The target is the bacterial transcriptional regulator MraZ.

Target sequence: MFYGEYNYKIDEKGRVAIPPRFRRELKDGVVLSPAAEKCINVYSLPEWRKLATSLTSGPLTPSKMRRLNRAIFATAFNVDIDGQGRVALPVPLREHAEIQEDVVVTGANTYLEIWDQALWEEEKSISQEQAWQIIESLERRDESK

Starting minibinder sequence: SKAERYLREFERLVEGLLDYLDENPDIRLYSIGTIVEATPDGGFVAEFVYQLVGEEEVLLAEYPFPSLRAAVDAANAMLRSFFRLRRERQ

Modelled complex:
């Protein structure tokens, strides 16, 4: 299921609009986190807690777990959507995502991603092509059952 | 092809929107977006929406496709065409 792709501009105070259809799910707070890619992940509080549980239940050594905590949890920001439906992007996250002026907010099923527009254009075609391969693999598995 | 026919129709709609914005410089474009949704009949639709500052979101175009990939390809083509046409006016 796709949640769309919305083109906005970041404002002078580093704020980006959230598509109105998603604001209800995010009304109690938003967690902004750096992704492995050069983008910002946007979670509801419930989805953030699910991610935290998933990450901490894996078979990682203590050293790898401490590095994961520093990369993901120490750099996450709990913010609110303002009265005009925007979230302020902390400078470290804007630097991680290399955001200039034009941003893209994309639905990623249970969370949102915020991308620099140029970087999103590069990533979108790669991610979609890989997704088609994954989807076809799943369809072959279902047919063999 | 049907996708090519849809894209030509879409481009005419975009030219109309850009003409309107050129004729009304106090009216500004706030955002554009594309959405792909499954339909109950097992097909898909690709949609292009825009929002003017201070106004509600408007569905500019919506086109049906038999597969998810075709709908996604069409949504991407609509975005590329929109930005190309807008750039050509500058």
């Amino acid at each position: 299921m796709f949640y769309g792709e919305y083109n906005y501009k970041i404002d002078e105070k580093g704020r980006v609009a959230i598509p109105p259809r998603f604001r209800r799910e995010l009304k109690d707070g938003v967690v902004l986190s750096p992704a492995a890619e050069k983008c910002i992940n946007v979670y509801s509080l419930p989805e953030w807690r699910k991610l935290a549980t998933s990450l901490t239940s894996g078979p990682l050594t203590p050293s790898k777990m401490r590095r994961l905590n520093r990369a993901i949890f120490a750099t996450a920001f709990n913010v609110d959507i303002d009265g005009q439906g925007r979230v302020a992007l902390p400078v470290p996250l804007r630097e991680h995502a290399e955001i200039q002026e034009d941003v893209v907010v994309t639905g990623a099923n249970t969370y949102l991603e915020i991308w620099d527009q140029a970087l999103w254009e590069e990533e979108k075609s790669i991610s979609q092509e890989q997704a088609w391969q994954i989807i076809e693999s799943l369809e072959r598995r279902d047919e063999s059952k | 092809s049907k996708a090519e026919r849809y894209l030509r129709e879409f481009e005419r709609l975009v030219e109309g929107l850009l003409d309107y914005l050129d004729e009304n410089p106090d009216i500004r474009l706030y955002s554009i977006g594309t959405i792909v949704e499954a339909t109950p009949d097992g097909g898909f639709v690709a949609e292009f929406v825009y929002q003017l500052v201070g106004e509600e979101e408007v569905l500019l175009a919506e086109y049906p496709f038999p597969s998810l990939r075709a709908a996604v390809d069409a949504a991407n083509a609509m975005l590329r065409s929109f930005f190309r046409l807008r750039r050509e006016r500058q």

All structures and binding changes described here are computed predictions, not measurements.

For the first variant, with the binder swaps Ile35→Met/Val36→Ala/Arg69→Met, the predicted affinity declines. In the starting design, Ile35 on the first strand rests against target Tyr6, and Arg69 on the second helix against target Trp132, while Val36 has no steady partner. The variant cannot be placed reliably, so the cause is unclear. The starting design remains the baseline, the design on which each step builds until a better one replaces it.

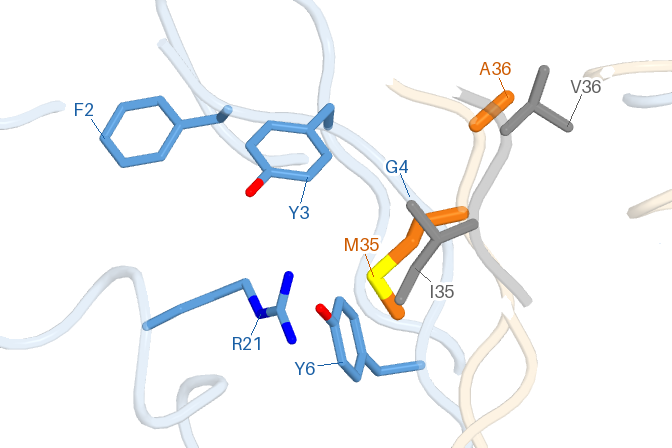
Binder swaps Ile35→Met/Val36→Ala near target Tyr3, Tyr6 and Arg21, with old side chains gray, new ones orange and target residues blue. Throughout, dashed lines are the polar contacts of just the one model drawn; a bond that most other predictions lack is treated as absent in the text.

In the presence of Thr34→Ile/Val72→Pro/Leu79→Pro, modelled binding appears greatly diminished. Binder Thr34 pairs its backbone with target Glu5, while Val72 and Leu79 touch target Trp132 and Glu5, respectively. No dependable complex emerges after the swaps. Proline lacks the amide hydrogen a helix needs, so damage to the second helix is a plausible cause.

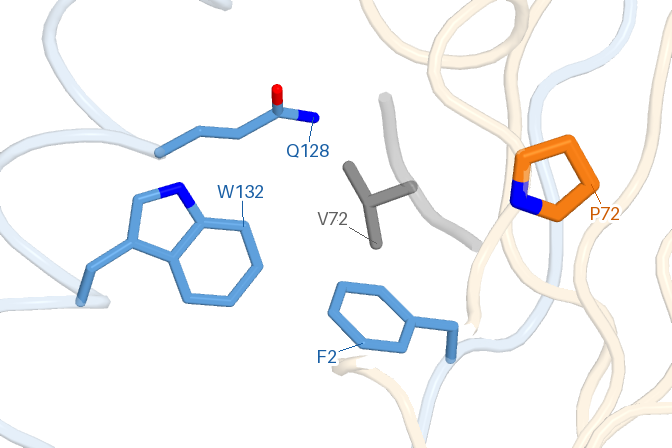
Val72→Pro, overlaid on the baseline pose, near target Phe2, Gln128 and Trp132.

Ile35→Thr/Glu37→Arg/Arg69→Leu reads as a large predicted loss for binding. The variant's position is uncertain, but the baseline offers clues: threonine would bring less nonpolar surface to target Tyr6, and arginine at binder position 37 would put a positive charge near target Arg21.

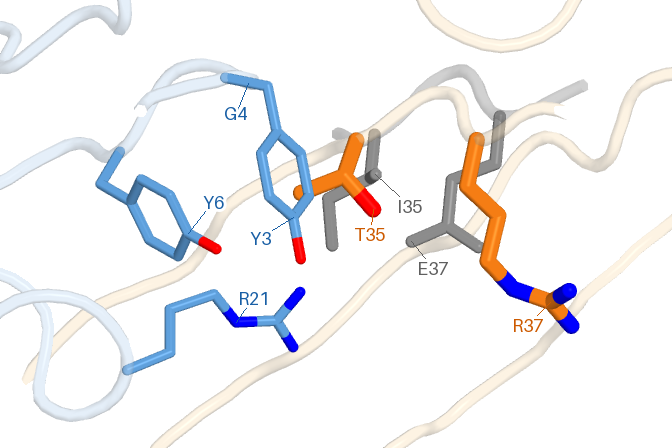
Ile35→Thr/Glu37→Arg beside target Tyr3, Tyr6 and Arg21.

Relative to the baseline, Tyr30→Glu/Glu57→Pro/Val72→Trp weakens the computed association. This step removes a first-strand ring lying against target Tyr8 and Ala17, removes a loop charge paired with target Arg21, and adds bulk beside target Trp132. Without a trustworthy model of the new complex, the contacts cannot say which change matters.

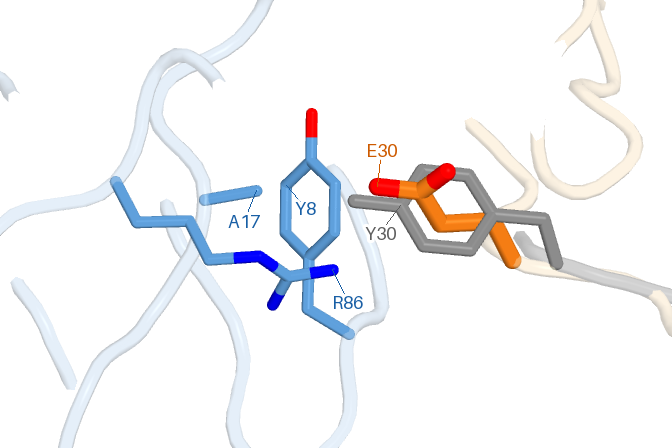
Tyr30→Glu beside target Tyr8, Ala17 and Arg86.

The Tyr30→Phe/Asn76→Asp/Phe83→Leu variant, built from the same baseline, is predicted to be the weaker binder. Phe30 still meets target Tyr8 and Ala17, and binder position 83 stays marginal. On the second helix, Asn76 hydrogen-bonds to target Lys124 and Gln128. Aspartate keeps the bond to Gln128 and forms a salt bridge with Lys124, but it also sits close to target Glu5, where repulsion may outweigh the new attraction.

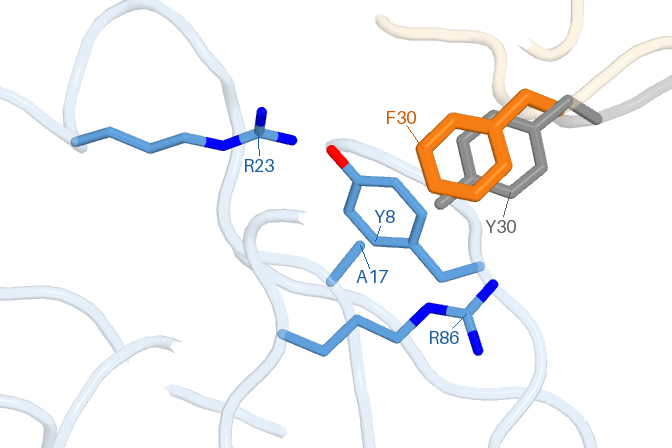
Tyr30→Phe among target Tyr8, Ala17, Arg23 and Arg86.

For the Ile35→Val/Val36→Thr/Glu37→Pro variant, the expected affinity falls sharply. These swaps alter the stretch of the first strand facing target Tyr6 and Arg21, and no clear binding arrangement remains. A shorter side chain at position 35 could loosen the fit, and proline could distort the strand.

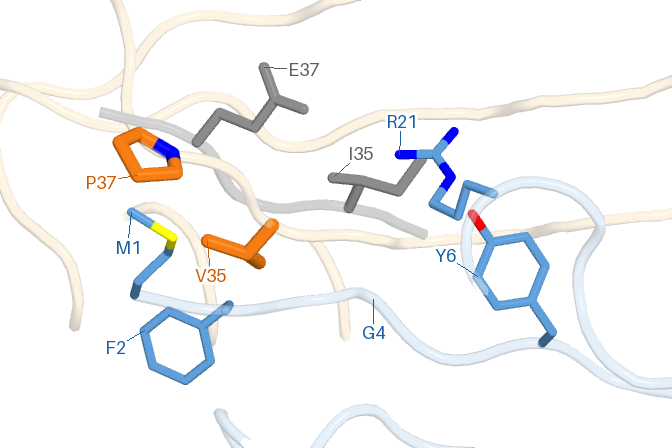
Ile35→Val/Glu37→Pro, overlaid on the baseline pose, near target Phe2, Tyr6 and Arg21.

With Lys2→Glu/Leu79→Gln present, predicted binding appears enhanced. Position 2, on the binder's first helix, has no lasting target contact before or after. Leu79 merely leans on target Glu5, whereas Gln79 hydrogen-bonds to target Glu5 and Lys124, and binder Phe83 now settles against target Asn7. An amide probably suits this charged patch better than a hydrocarbon does, although neither swap is tested alone. Both enter the baseline.

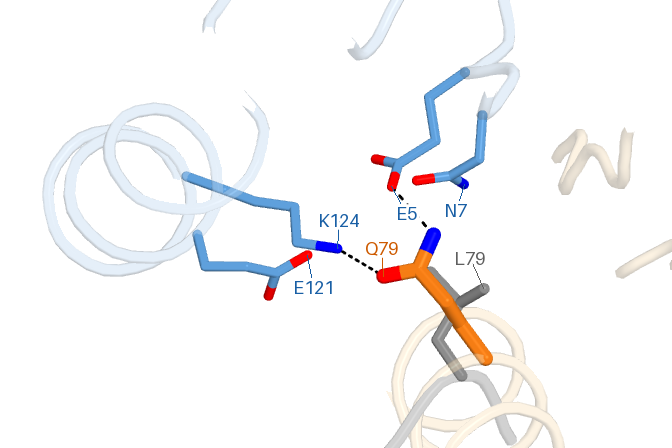
Leu79→Gln among target Glu5, Asn7, Glu121 and Lys124.

Glu23→Arg/Thr34→Val/Ile35→Leu amounts to a computed gain for binding. Binder position 23, on the first helix, stays out of the interface. Val34 keeps the backbone bond to target Glu5 and also nestles against that residue. Where Ile35 touches target Tyr3 and Tyr6, Leu35 additionally reaches Gly4 and Arg21, and Val49 on the binder's second strand comes to meet target Tyr6. A closer fit along the strand may explain the gain, and all three swaps are carried forward.

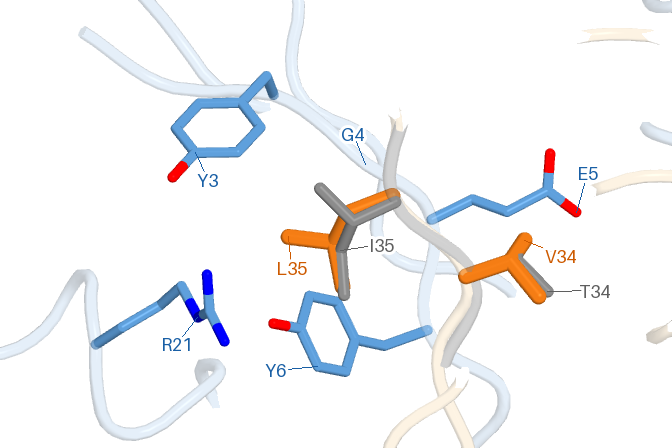
Thr34→Val/Ile35→Leu along target Tyr3, Gly4, Glu5, Tyr6 and Arg21.

Against this new baseline, Ser31→Gly/Leu35→Gly/Asn76→Asp weakens the modelled association. Gly31 gives up most of serine's contact with target Tyr8, Gly35 only grazes target Gly4, and Asp76 again approaches the like charge of target Glu5. Binder Tyr30 gains hydrogen bonds to the backbone of target Lys9 and Ala17, but these apparently do not compensate.

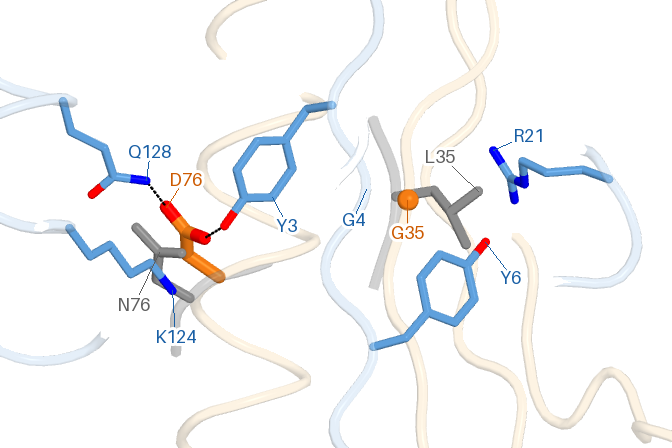
Leu35→Gly/Asn76→Asp with target Tyr3, Tyr6, Arg21, Lys124 and Gln128.

Built from the baseline, Glu37→Asp/Arg69→Met/Phe83→Tyr is expected to bind more weakly. Baseline Glu37 lies against target Tyr3, hydrogen-bonds to it and forms a salt bridge with target Arg21. Aspartate, one methylene shorter, does none of this, suggesting that reach matters as well as charge. Met69 still touches target Trp132, and new hydrogen bonds from Tyr83 and the Val36 backbone to target Asn7 and Tyr3 do not rescue the variant.

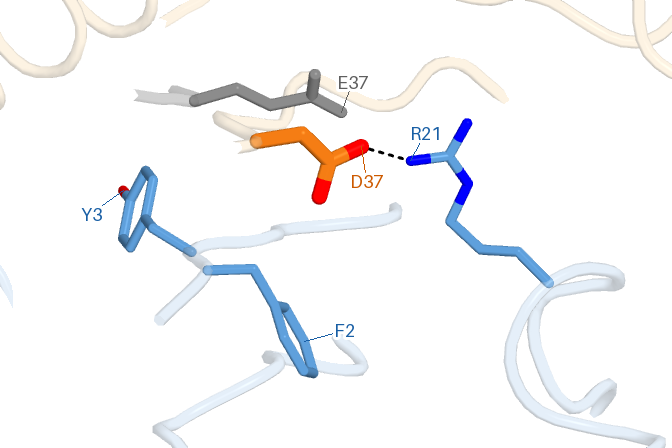
Glu37→Asp beside target Phe2, Tyr3 and Arg21.

For Ile32→Gln/Arg69→Gln, the predicted affinity drops steeply. The contacts do not explain this: Gln32 retains isoleucine's backbone bond and packing with target Asn7, and Gln69 still lies against target Trp132.

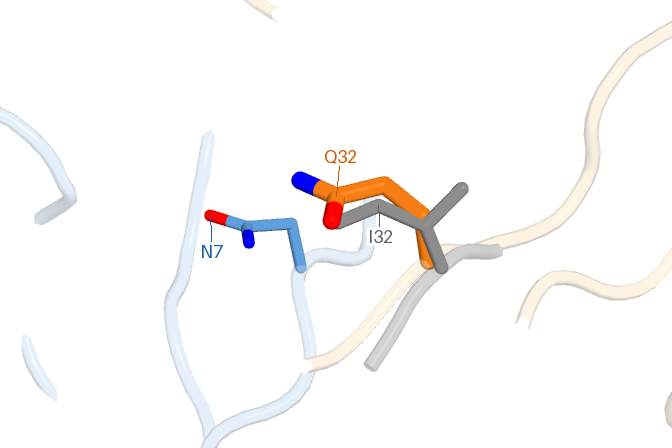
Ile32→Gln opposite target Asn7.

In the presence of Ser31→Thr/Leu35→Phe/Leu68→Ile, computed binding appears much diminished. Thr31 adds a hydrogen bond to the backbone of target Asn7, but Phe35 keeps only target Arg21 among leucine's partners, and binder Glu37 loses target Tyr3. On the second helix, Ile68 largely withdraws from target Trp132. Shape therefore seems to matter even when one hydrophobic residue replaces another.

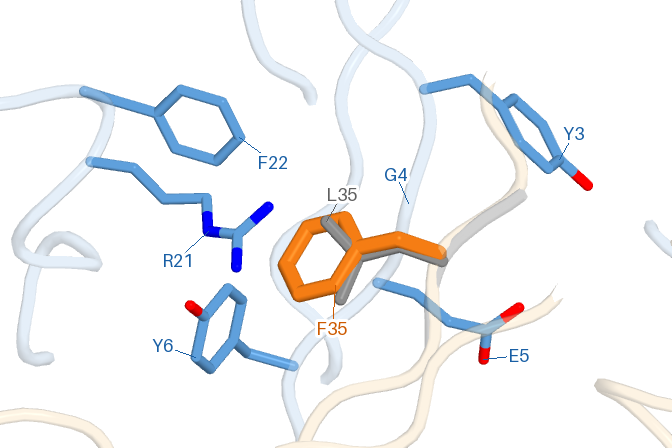
Leu35→Phe among target Tyr3, Tyr6, Arg21 and Phe22.

Gly33→Glu/Glu37→Asp/Glu57→Ile registers as a heavy loss for predicted binding, with no settled placement on the target. Gly33 lies near target Glu5 and Tyr6, so glutamate there might bring crowding or repulsion. The step also shortens Glu37 and removes the Glu57 carboxylate that engages target Tyr6 and Arg21.

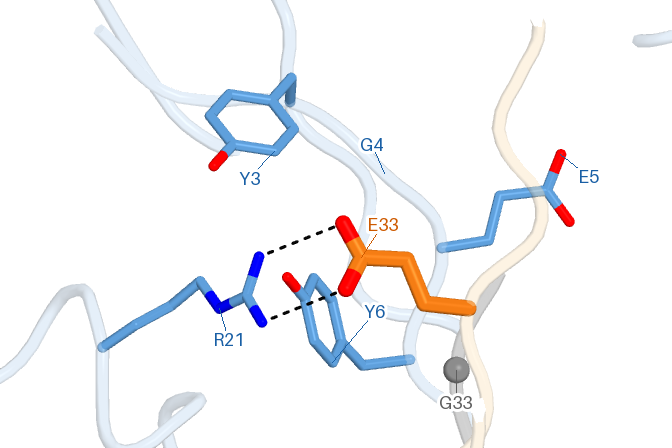
Gly33→Glu near target Glu5, Tyr6 and Arg21.

Relative to the baseline, Leu35→Met/Glu37→Trp/Val49→Ala greatly weakens the expected association. The original side chains together cover target Tyr3, Gly4, Tyr6 and Arg21. The new contacts are too uncertain to describe, but losing a salt bridge while reshaping the nearby packing is a reasonable explanation.

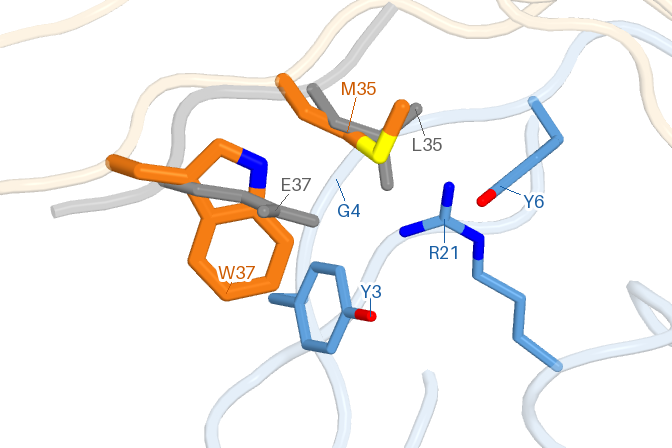
Leu35→Met/Glu37→Trp beside target Tyr3, Gly4, Tyr6 and Arg21.

The Val72→Leu/Gln79→Tyr variant is modelled as a weaker binder than its parent. Leu72 keeps target Trp132 and reaches target Tyr3, although binder Leu35 and Glu37 loosen their hold on that tyrosine. Tyr79 trades glutamine's hydrogen bonds with target Glu5, Asn7 and Lys124 for simple contact with Glu5, consistent with this patch preferring an amide.

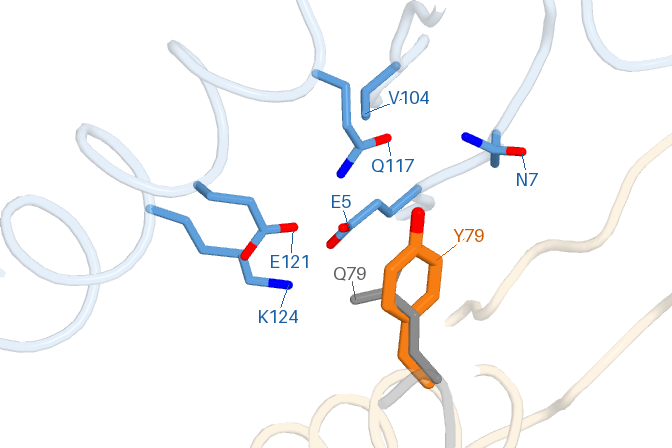
Gln79→Tyr among target Glu5, Asn7, Glu121 and Lys124.

For the Val36→Pro/Glu57→Lys/Phe83→Tyr variant, the computed affinity declines severely, and its contacts cannot be assigned with confidence. Proline may disturb the first strand, and Lys57 would face target Arg21 with a like charge in place of a salt bridge. The part played by Tyr83, near target Asn7 in earlier models, is unknown.

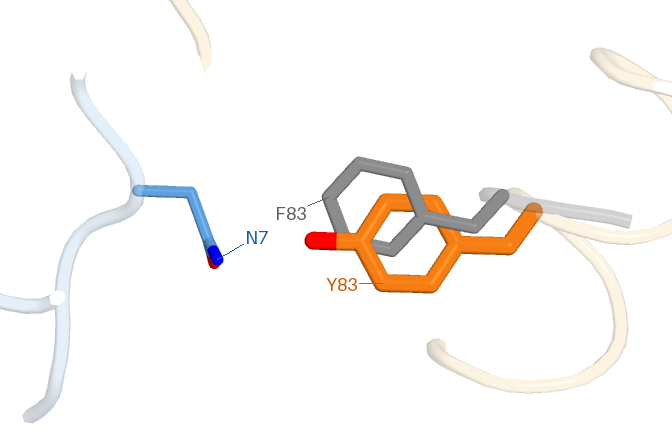
Phe83→Tyr, overlaid on the baseline pose, beside target Asn7.

With Tyr30→Phe/Ile32→Val/Arg69→Gln in place, predicted binding appears strongly diminished. Phe30 and Gln69 keep their predecessors' partners, while the smaller Val32 retains the backbone bond to target Asn7 but no longer packs against it. So modest a change in contacts does not readily account for so large a loss.

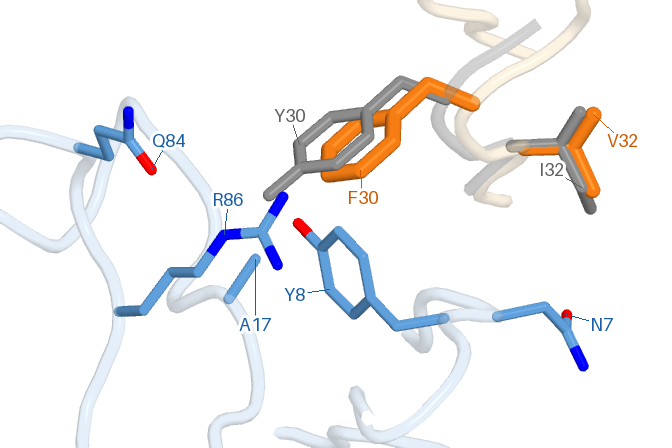
Tyr30→Phe/Ile32→Val near target Asn7, Tyr8, Ala17 and Arg86.

Tyr30→Glu/Ser31→Gly/Val34→Thr comes out as a large predicted gain for binding. Glu30 preserves contact with target Tyr8 and Ala17 and adds a salt bridge to target Arg86. Gly31 only brushes target Asn7 and Tyr8, while Gln51 on the binder's second strand now hydrogen-bonds to target Tyr8 and rests on target Pro20. The restored Thr34 keeps just its backbone bond to target Glu5, and Leu35 leaves target Tyr6. The new polar contacts plausibly outweigh the lost packing, but Glu30 and Gly31 each appeared in a losing combination, so the credit belongs to the set. All three swaps are kept.

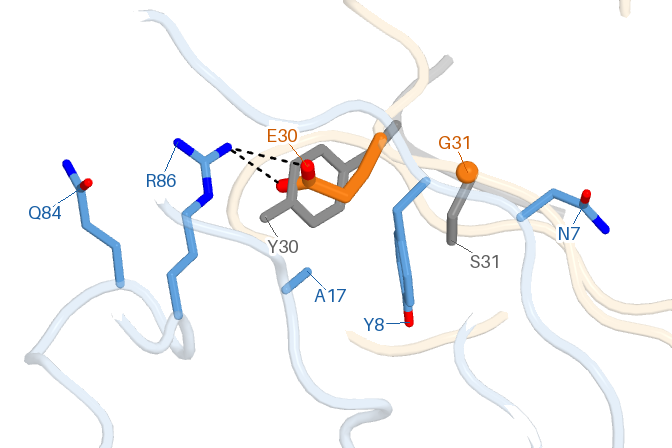
Tyr30→Glu/Ser31→Gly near target Asn7, Tyr8, Ala17 and Arg86.

This variant is the best design overall and is predicted to bind far better than the start, with a confidently modelled interface. Its net swaps are Lys2→Glu/Glu23→Arg/Tyr30→Glu/Ser31→Gly/Ile35→Leu/Leu79→Gln.

Final sequence: SEAERYLREFERLVEGLLDYLDRNPDIRLEGIGTLVEATPDGGFVAEFVYQLVGEEEVLLAEYPFPSLRAAVDAANAMQRSFFRLRRERQ

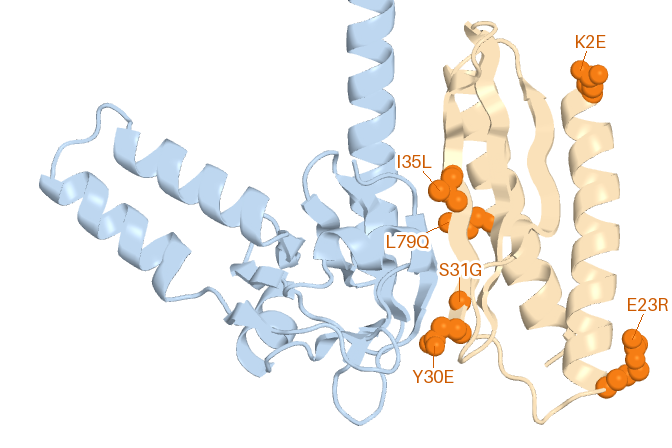
The whole final complex, with the target pale blue, the binder pale orange and side chains that differ from the start as orange spheres.

The predictions favor a binder whose first strand pairs its backbone with target Asn7 and Glu5 through Ile32 and Thr34, with glycine retained between them. Around this pairing they favor long acidic side chains: Glu30 for target Arg86, and Glu37 and Glu57 for target Arg21 and the nearby tyrosines. Leu35 and Val49 supply aliphatic packing, and Gln51 offers an amide to target Tyr8.

On the second helix, the favored arrangement sets Leu68, Val72 and the long side chain of Arg69 against target Trp132, with Arg69 also forming a salt bridge to target Glu136. The neutral amides Asn76 and Gln79 suit the polar patch of target Glu5, Lys124 and Gln128, and Phe83 covers target Asn7.

The predictions disfavor variants with proline in or beside the interface, aspartate at position 76, a small, polar or aromatic residue or methionine at position 35, or a replacement for Ile32, Glu37, Glu57 or Arg69. Because every step changes several residues, these cautions are inferred from combinations and remain untested for single swaps.